Designing a nanobody against a DUF7344 domain-containing protein

The target is a DUF7344 domain-containing protein from Natrialbaceae: MDREETPREQFDEVFRALADRQRRIALACLLESERALTITELANEIIVREDETRETAPPAGELGRVRIELYHKQLPLLAESDLVRYSADRDRVEPTDRVDEIDSFLPVE

The starting nanobody, numbered sequentially like the target, is: EVQLVESGGGLVQPGGSLRLSCAASGRGFILYTMGWFRQAPGKGRELVASIEGRLGTTYYPDSVEGRFTISRDNAKRMVYLQMNSLRAEDTAVYYCAARRRGSDSDEYDYWGQGTQVTVSS

A model of the two together, with the target as the first chain:
Amino acid sequence: MDREETPREQFDEVFRALADRQRRIALACLLESERALTITELANEIIVREDETRETAPPAGELGRVRIELYHKQLPLLAESDLVRYSADRDRVEPTDRVDEIDSFLPVE
Amino acid sequence: EVQLVESGGGLVQPGGSLRLSCAASGRGFILYTMGWFRQAPGKGRELVASIEGRLGTTYYPDSVEGRFTISRDNAKRMVYLQMNSLRAEDTAVYYCAARRRGSDSDEYDYWGQGTQVTVSS
Repeated sequence: MDREETPREQFDEVFRALADRQRRIALACLLESERALTITELANEIIVREDETRETAPPAGELGRVRIELYHKQLPLLAESDLVRYSADRDRVEPTDRVDEIDSFLPVE
Repeated sequence: EVQLVESGGGLVQPGGSLRLSCAASGRGFILYTMGWFRQAPGKGRELVASIEGRLGTTYYPDSVEGRFTISRDNAKRMVYLQMNSLRAEDTAVYYCAARRRGSDSDEYDYWGQGTQVTVSS
């Protein structure tokens, strides 16, 4: 539908997508999974990694908050940059082949 | 859409070594689990080594464990199989194969043409 973006525009979108730590963590989770993840599964993986320690269970409501952020903000931005595919009907998030280009910027476990 | 090309096969004496190489082209290499399979005459294909894309976790069946080592170079999009202490029963056509992660299938969908390894006196 839309006009094809120039290489410079594509670079800017990828750079913006990677500027947020939560989006980088999300991509790393997807790359380490054998299967496509549901939004809830991805949210749980992010919470585990954002806690960075083994201290406490997440606060009440944290899963709901992260799921809302993923659905409304993070996944749309990643999809716009062609880094993930997600549709609500399937409730499946998977990385695209483009992640090959940006793996070096992602956190290691 | 990955294309795979094997090389490094040949004739070797028992106890010898060979290193097979597999060049992958296409995008998304890190998303693929890579495997080496072999097929001896009159037999089915047998997985002899696999290596996951990002974490590099490897697997070997008992028949080759300790003798074969799989490795990958993601920057060069290469997969290798180092085969040591070769035996006559290792004689087969060896195939490089790829399975994309993040699907509900465990099938290897992409295959090279194969390279012959013959272990004979």

All structures here, and the effects of each sequence change, are inferred by computation rather than measured.

Would Gly102→Phe in the binder's CDR3 help or hurt the predicted interaction with the target? It helps. The starting design has no dependable pose, whereas Phe102 settles against target Ser33, Arg35, Ala36, Glu94 and Pro95. The ring probably supplies an anchor between this loop and strand that glycine cannot. This variant becomes the running best.

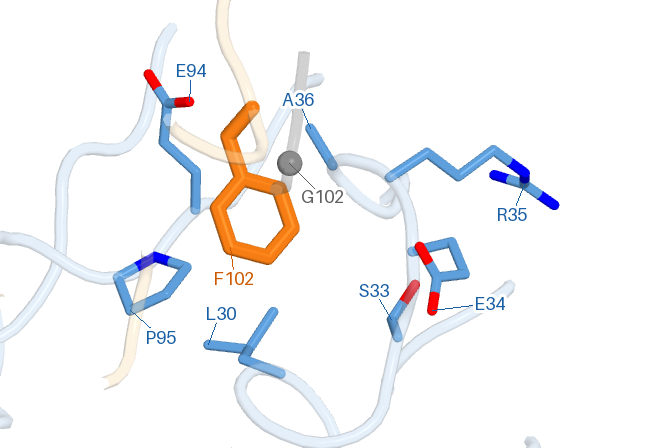
Gly102→Phe near target Ser33, Arg35 and Pro95, with the old side chain gray, the new one orange and target residues blue. The close-ups each come from a single predicted structure, whose polar contacts are dashed; some don't hold up in repeat predictions, and the text doesn't count them.

How does the CDR1 variant with Arg27→Tyr and Phe29→Tyr compare with the running best in predicted affinity? It falls short, and its pose is uncertain. Arg27 had formed a salt bridge with target Glu101, despite the like charge of target Arg98 nearby, while Phe29 only grazed target Asp100. Losing the bridge may matter, but the two substitutions cannot be judged separately here.

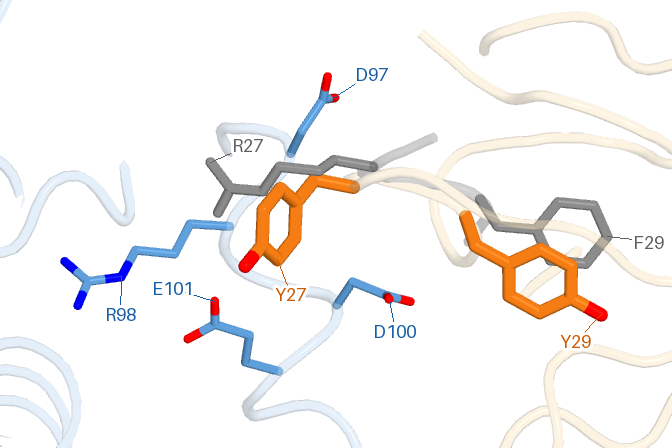
Arg27→Tyr and Phe29→Tyr near target Arg98, Asp100 and Glu101.

How do Gly28→Tyr in CDR1 and Phe102→Asp rate for predicted binding? Harmful, most likely, with no reliable pose. Gly28 had just brushed target Asp97 and Asp100. Tyrosine adds bulk there, while aspartate trades the Phe102 ring for a negative charge near target Glu94. Either could be responsible.

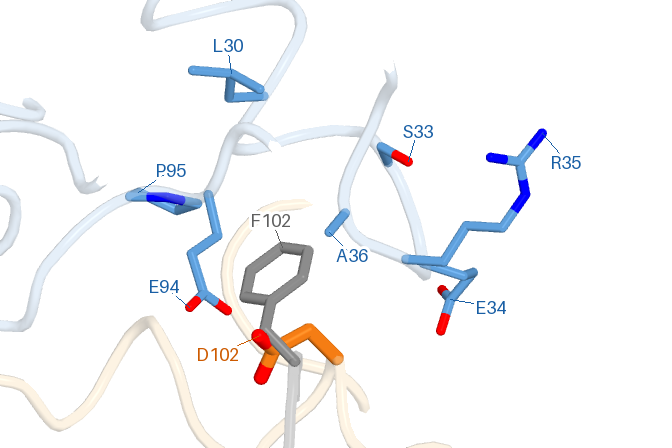
Phe102→Asp, laid onto the earlier design's pose, near target Glu34, Arg35 and Glu94.

Would Phe29→Tyr with Glu52→Phe in CDR2 help or hurt the modelled interaction? They help greatly, and both are carried forward. Glu52 had faced the like charge of target Glu34, and Phe52 now packs against that residue. Tyr29 still only grazes target Asp100, so relief of repulsion is the likelier explanation, though it is not isolated.

The neighbors shift too. Binder Arg27 and Leu31 gain packing against target Asp97, binder Ile30 leaves target Asp103, and binder Arg54 exchanges its salt bridge to target Glu32 for a backbone hydrogen bond.

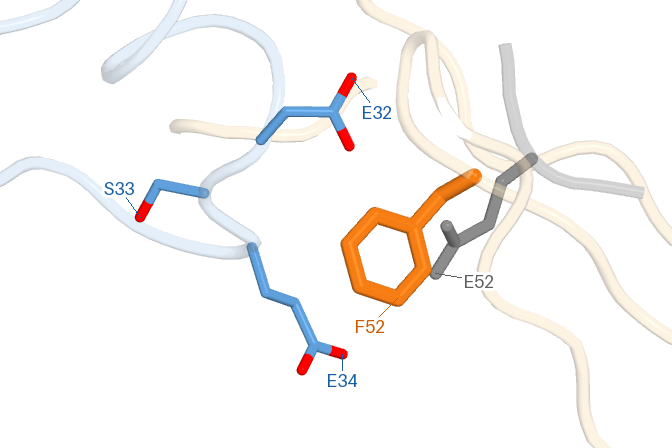
Glu52→Phe beside target Glu32, Ser33 and Glu34.

How does Gly28→Lys compare with the running best in expected affinity? It falls far short, leaving no trustworthy pose. Lysine might seem suited to target Asp97 and Asp100, but both variants that enlarge Gly28 fare worse. The loop may need glycine's small size or flexibility.

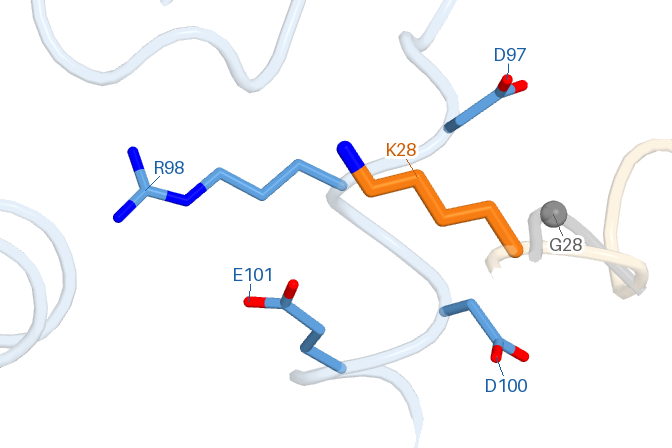
Gly28→Lys near target Asp97, Asp100 and Glu101.

How do Tyr29→Glu and Leu31→Arg in CDR1 rate for computed binding? Very harmful, most likely, and the pose becomes unclear. Glutamate brings a like charge toward target Asp100, which Tyr29 had brushed. Arginine replaces a leucine that packed against target Pro95, Thr96 and Asp97. Both repulsion and lost packing are plausible causes.

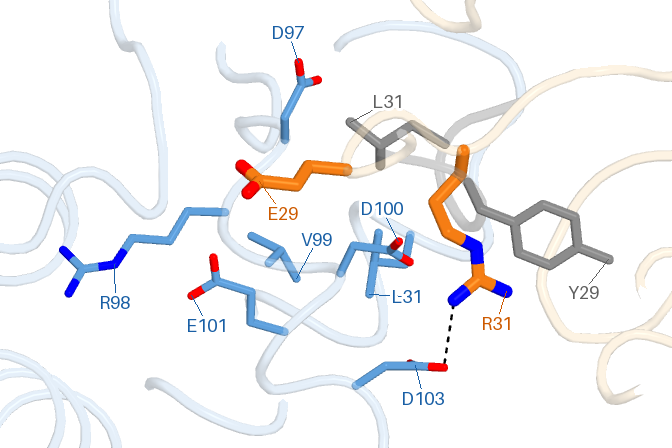
Leu31→Arg and Tyr29→Glu near target Asp97, Asp100 and Asp103.

Would Arg27→Tyr alone help or hurt the predicted interaction? It helps, and joins the running best. Arg27 had packed against target Asp97 and paired with Glu101. Tyr27 packs against both and hydrogen-bonds to Glu101, apparently repaying the lost salt bridge. Both tyrosines of the earlier unsuccessful pair are now present, this time with Phe52, so context evidently matters.

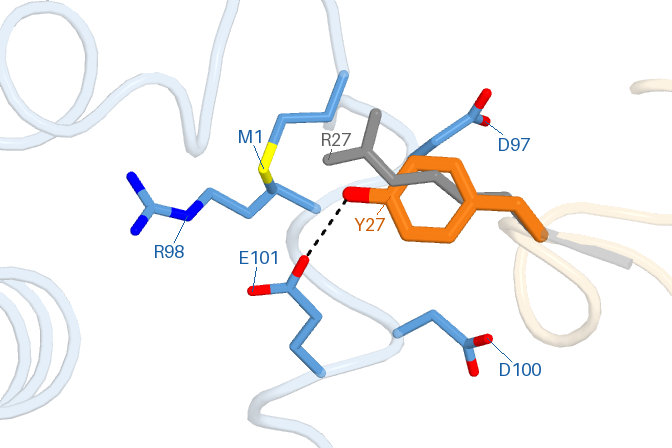
Arg27→Tyr near target Asp97, Arg98 and Glu101.

How does the variant with Tyr29→Arg and Arg54→Tyr in CDR2 compare in predicted affinity? It falls far below the running best and has no convincing pose. Tyr29 had by now gained a backbone hydrogen bond to target Asp100. Arg54 had packed against target Leu31 and Leu106, formed a salt bridge with Asp103, and hydrogen-bonded to the backbone of Asp103, Leu106 and Pro107. Tyrosine could hardly reproduce that network, although position 29 may share the blame.

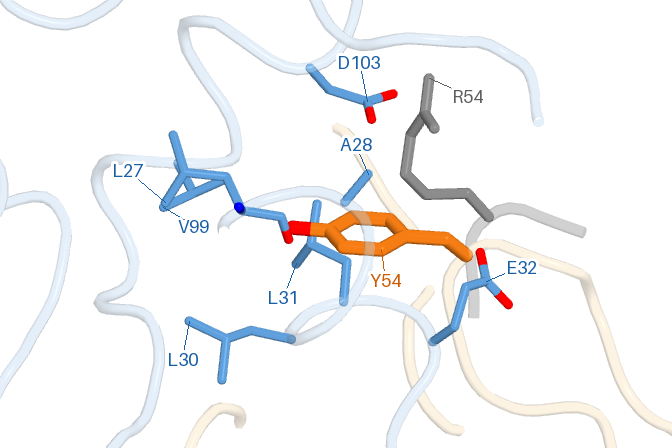
Arg54→Tyr, laid onto the earlier design's pose, near target Leu31, Glu32 and Asp103.

How does Arg101→Tyr in CDR3 rate for modelled binding? Very harmful, most likely, with the pose no longer secure. Arg101 had hydrogen-bonded to the backbone of target Leu31 and Ser33, where a helix gives way to a loop. Arginine can donate to several carbonyl oxygens at once, which tyrosine probably cannot match.

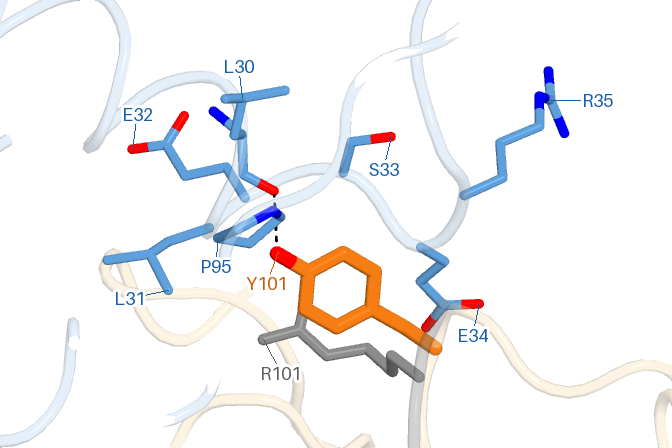
Arg101→Tyr near target Leu31, Glu32 and Ser33.

Would Tyr27→Met help or hurt the expected interaction? It hurts badly, and no clear pose remains. Methionine lacks both the ring that lay against target Asp97 and Glu101 and the hydroxyl that bonded to Glu101. Since arginine also engaged Glu101, the position seems to need a hydrogen-bond donor.

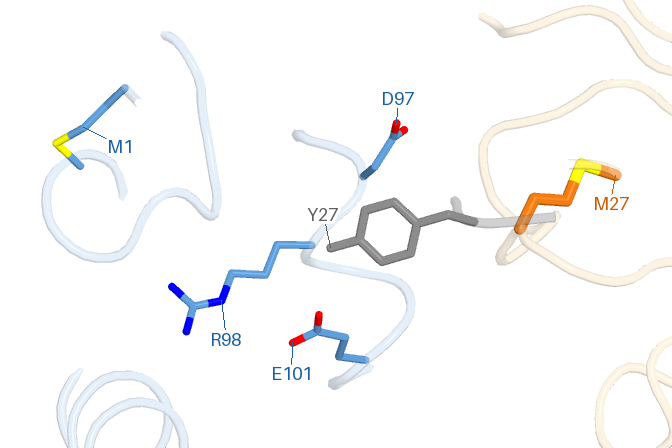
Tyr27→Met near target Asp97, Arg98 and Glu101.

How does Phe102→Ala compare with the running best in computed affinity? It falls far short, without a dependable pose. A methyl group presumably cannot span the surface from target Ser33 to Pro95 that the ring covered, echoing the original glycine.

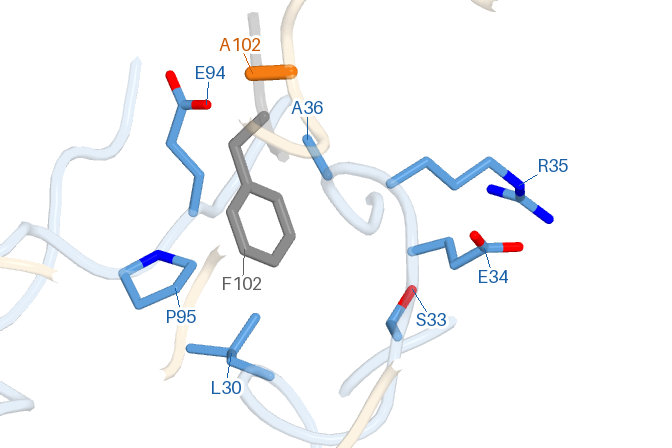
Phe102→Ala near target Ser33, Arg35 and Pro95.

How does Phe102→Tyr rate for predicted binding? Harmful, most likely. Tyr102 keeps packing against target Arg35, Glu94 and Pro95, adds contact with Glu34, and hydrogen-bonds to the backbone of Leu30, Ser33 and Glu34. However, it no longer packs against target Ser33 or Ala36, and binder Tyr29 loses its bond to target Asp100. Accommodating the hydroxyl may shift the whole binder, so extra hydrogen bonds need not mean a better fit.

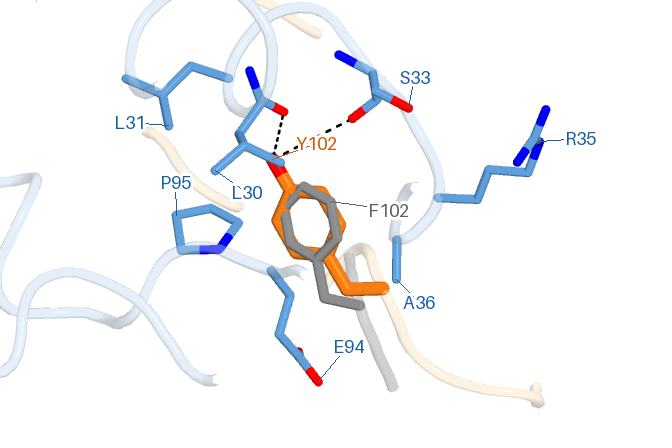
Phe102→Tyr near target Leu30, Ser33 and Pro95.

Would Ser103→Thr and Asp109→Lys in CDR3 help or hurt the modelled interaction? They help, and both are kept. Neither position touches the target consistently before or after, so the contacts do not explain the gain. A more positive binder may suit this acidic target, or the loop's shape may change.

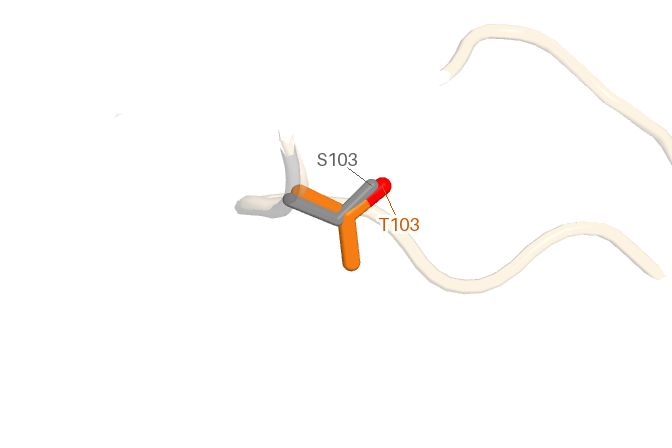
Ser103→Thr, with no target residue close enough to be drawn.

How does Tyr29→Phe compare with the running best in expected affinity? It falls short. The backbone hydrogen bond to target Asp100 gives way to a glancing contact. Because that bond does not use the hydroxyl, tyrosine probably acts indirectly, by positioning CDR1.

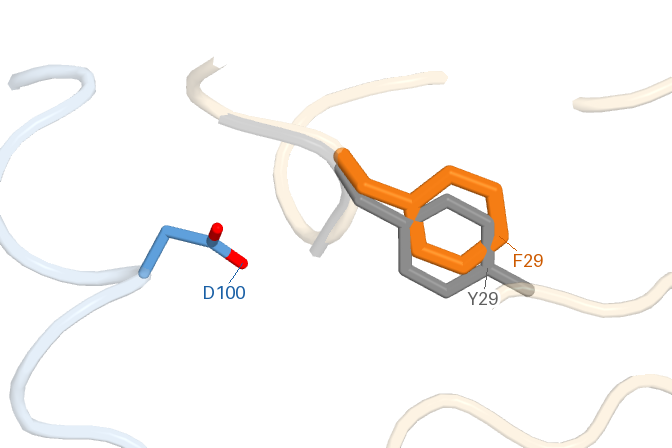
Tyr29→Phe beside target Asp100.

How does Phe102→Ile rate for computed binding? Very harmful, most likely, leaving the pose unresolved. Isoleucine is hydrophobic too, but shorter and branched. The patch around target Arg35 and Pro95 appears to favor a flat ring over hydrophobicity alone.

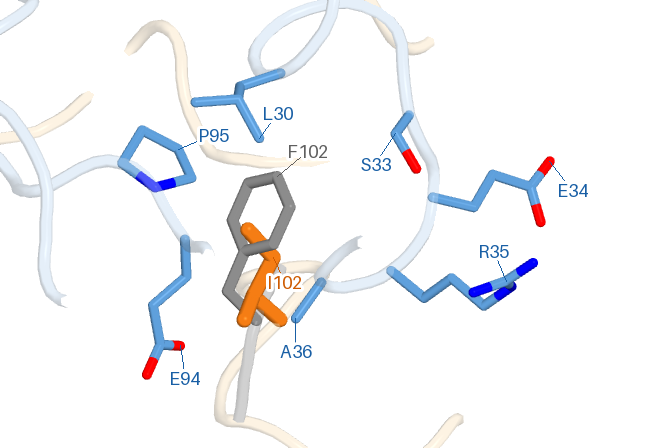
Phe102→Ile near target Arg35, Glu94 and Pro95.

Would Tyr29→Asn with Arg101→Met help or hurt the predicted interaction? They hurt badly, and no reliable pose emerges. Methionine's side chain cannot donate Arg101's hydrogen bonds to target Leu31 and Ser33, and asparagine may disturb the backbone bond from position 29 to target Asp100. The result fits the earlier loss of Arg101, without separating the two effects.

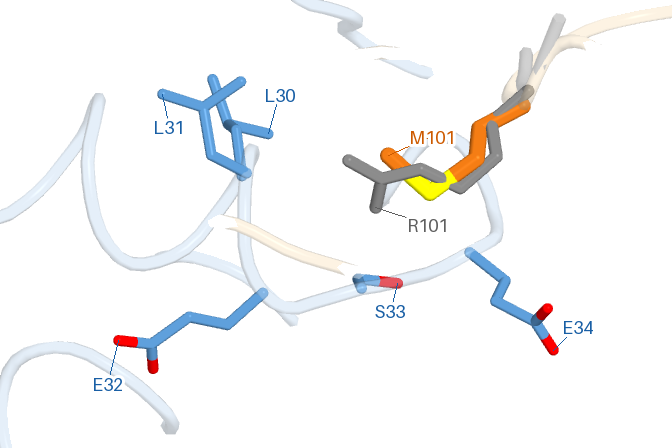
Arg101→Met near target Leu31, Glu32 and Ser33.

How does Ile30→Phe in CDR1 compare with the running best in modelled affinity? It falls short. Ile30 had packed against target Leu31 and Asp100. Phe30 gives up Leu31, packs against Asp100 and Asp103, and adds a backbone hydrogen bond to Asp100. Binder Leu31 gains contact with target Val99, but binder Tyr27 stops packing against target Glu101, suggesting that the larger ring displaces the loop.

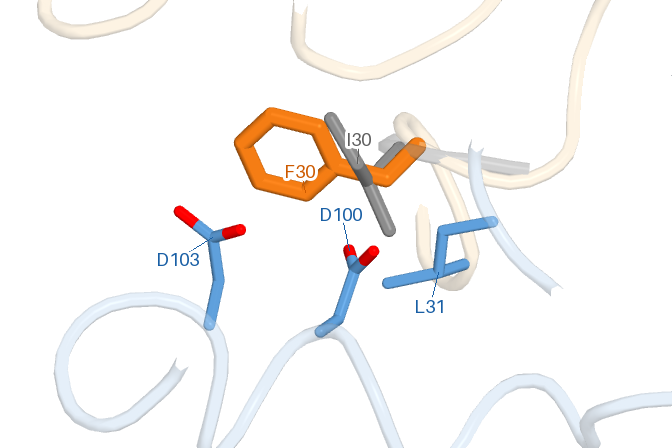
Ile30→Phe near target Leu31, Asp100 and Asp103.

How do Phe52→Trp and Leu55→Tyr in CDR2 rate for predicted binding? Very harmful, most likely. Trp52 still packs against target Glu34. Tyr55 keeps Leu55's packing against target Glu32 but loses its backbone hydrogen bond there, instead reaching target Val108 and Glu109 and bonding to the backbone of Pro107. The contacts do not readily explain so large a drop, and neither substitution is isolated.

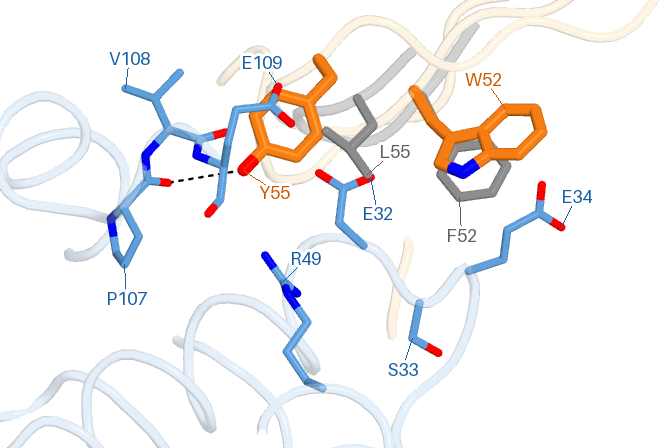
Leu55→Tyr and Phe52→Trp near target Glu32, Glu34 and Pro107.

The best design overall carries Arg27→Tyr, Phe29→Tyr, Glu52→Phe, Gly102→Phe, Ser103→Thr and Asp109→Lys. It is predicted to bind far better than the start, with a confidently modelled interface.

Its sequence is: EVQLVESGGGLVQPGGSLRLSCAASGYGYILYTMGWFRQAPGKGRELVASIFGRLGTTYYPDSVEGRFTISRDNAKRMVYLQMNSLRAEDTAVYYCAARRRFTDSDEYKYWGQGTQVTVSS

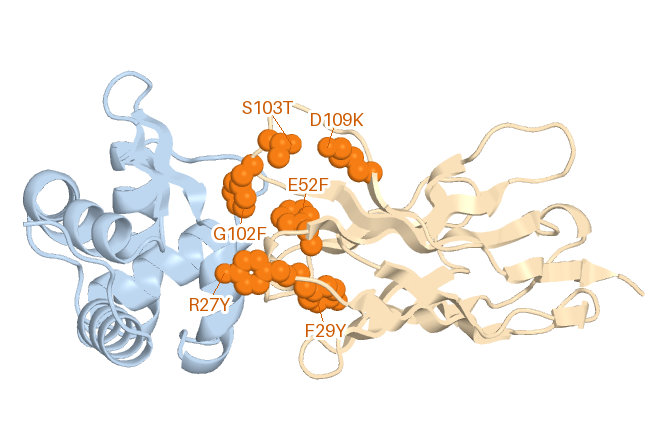
The final complex, with the target pale blue, the binder pale orange and side chains that differ from the start as orange spheres.

Against this target, the predictions favor phenylalanine at binder position 102, lying between the target's Ser33–Ala36 loop and Glu94–Pro95. They favor arginines at 101 and 54 to bond with the target's backbone, and an uncharged ring at 52 against target Glu34. Along the acidic helix, they favor Tyr27 to bond with target Glu101, a small Gly28, Tyr29 beside target Asp100, and aliphatic packing from Ile30 and Leu31. Salt bridges from binder Arg77, Arg99 and Arg100 to target Asp100, Glu34 and Asp97, respectively, complete the modelled interface, though no variant tests them.

The predictions argue against placing acidic side chains beside the target's carboxylates, replacing the backbone-binding arginines, or altering the ring at 102. They also disfavor extra bulk at 28 and 30, or at 52 and 55 together, even when it brings new contacts.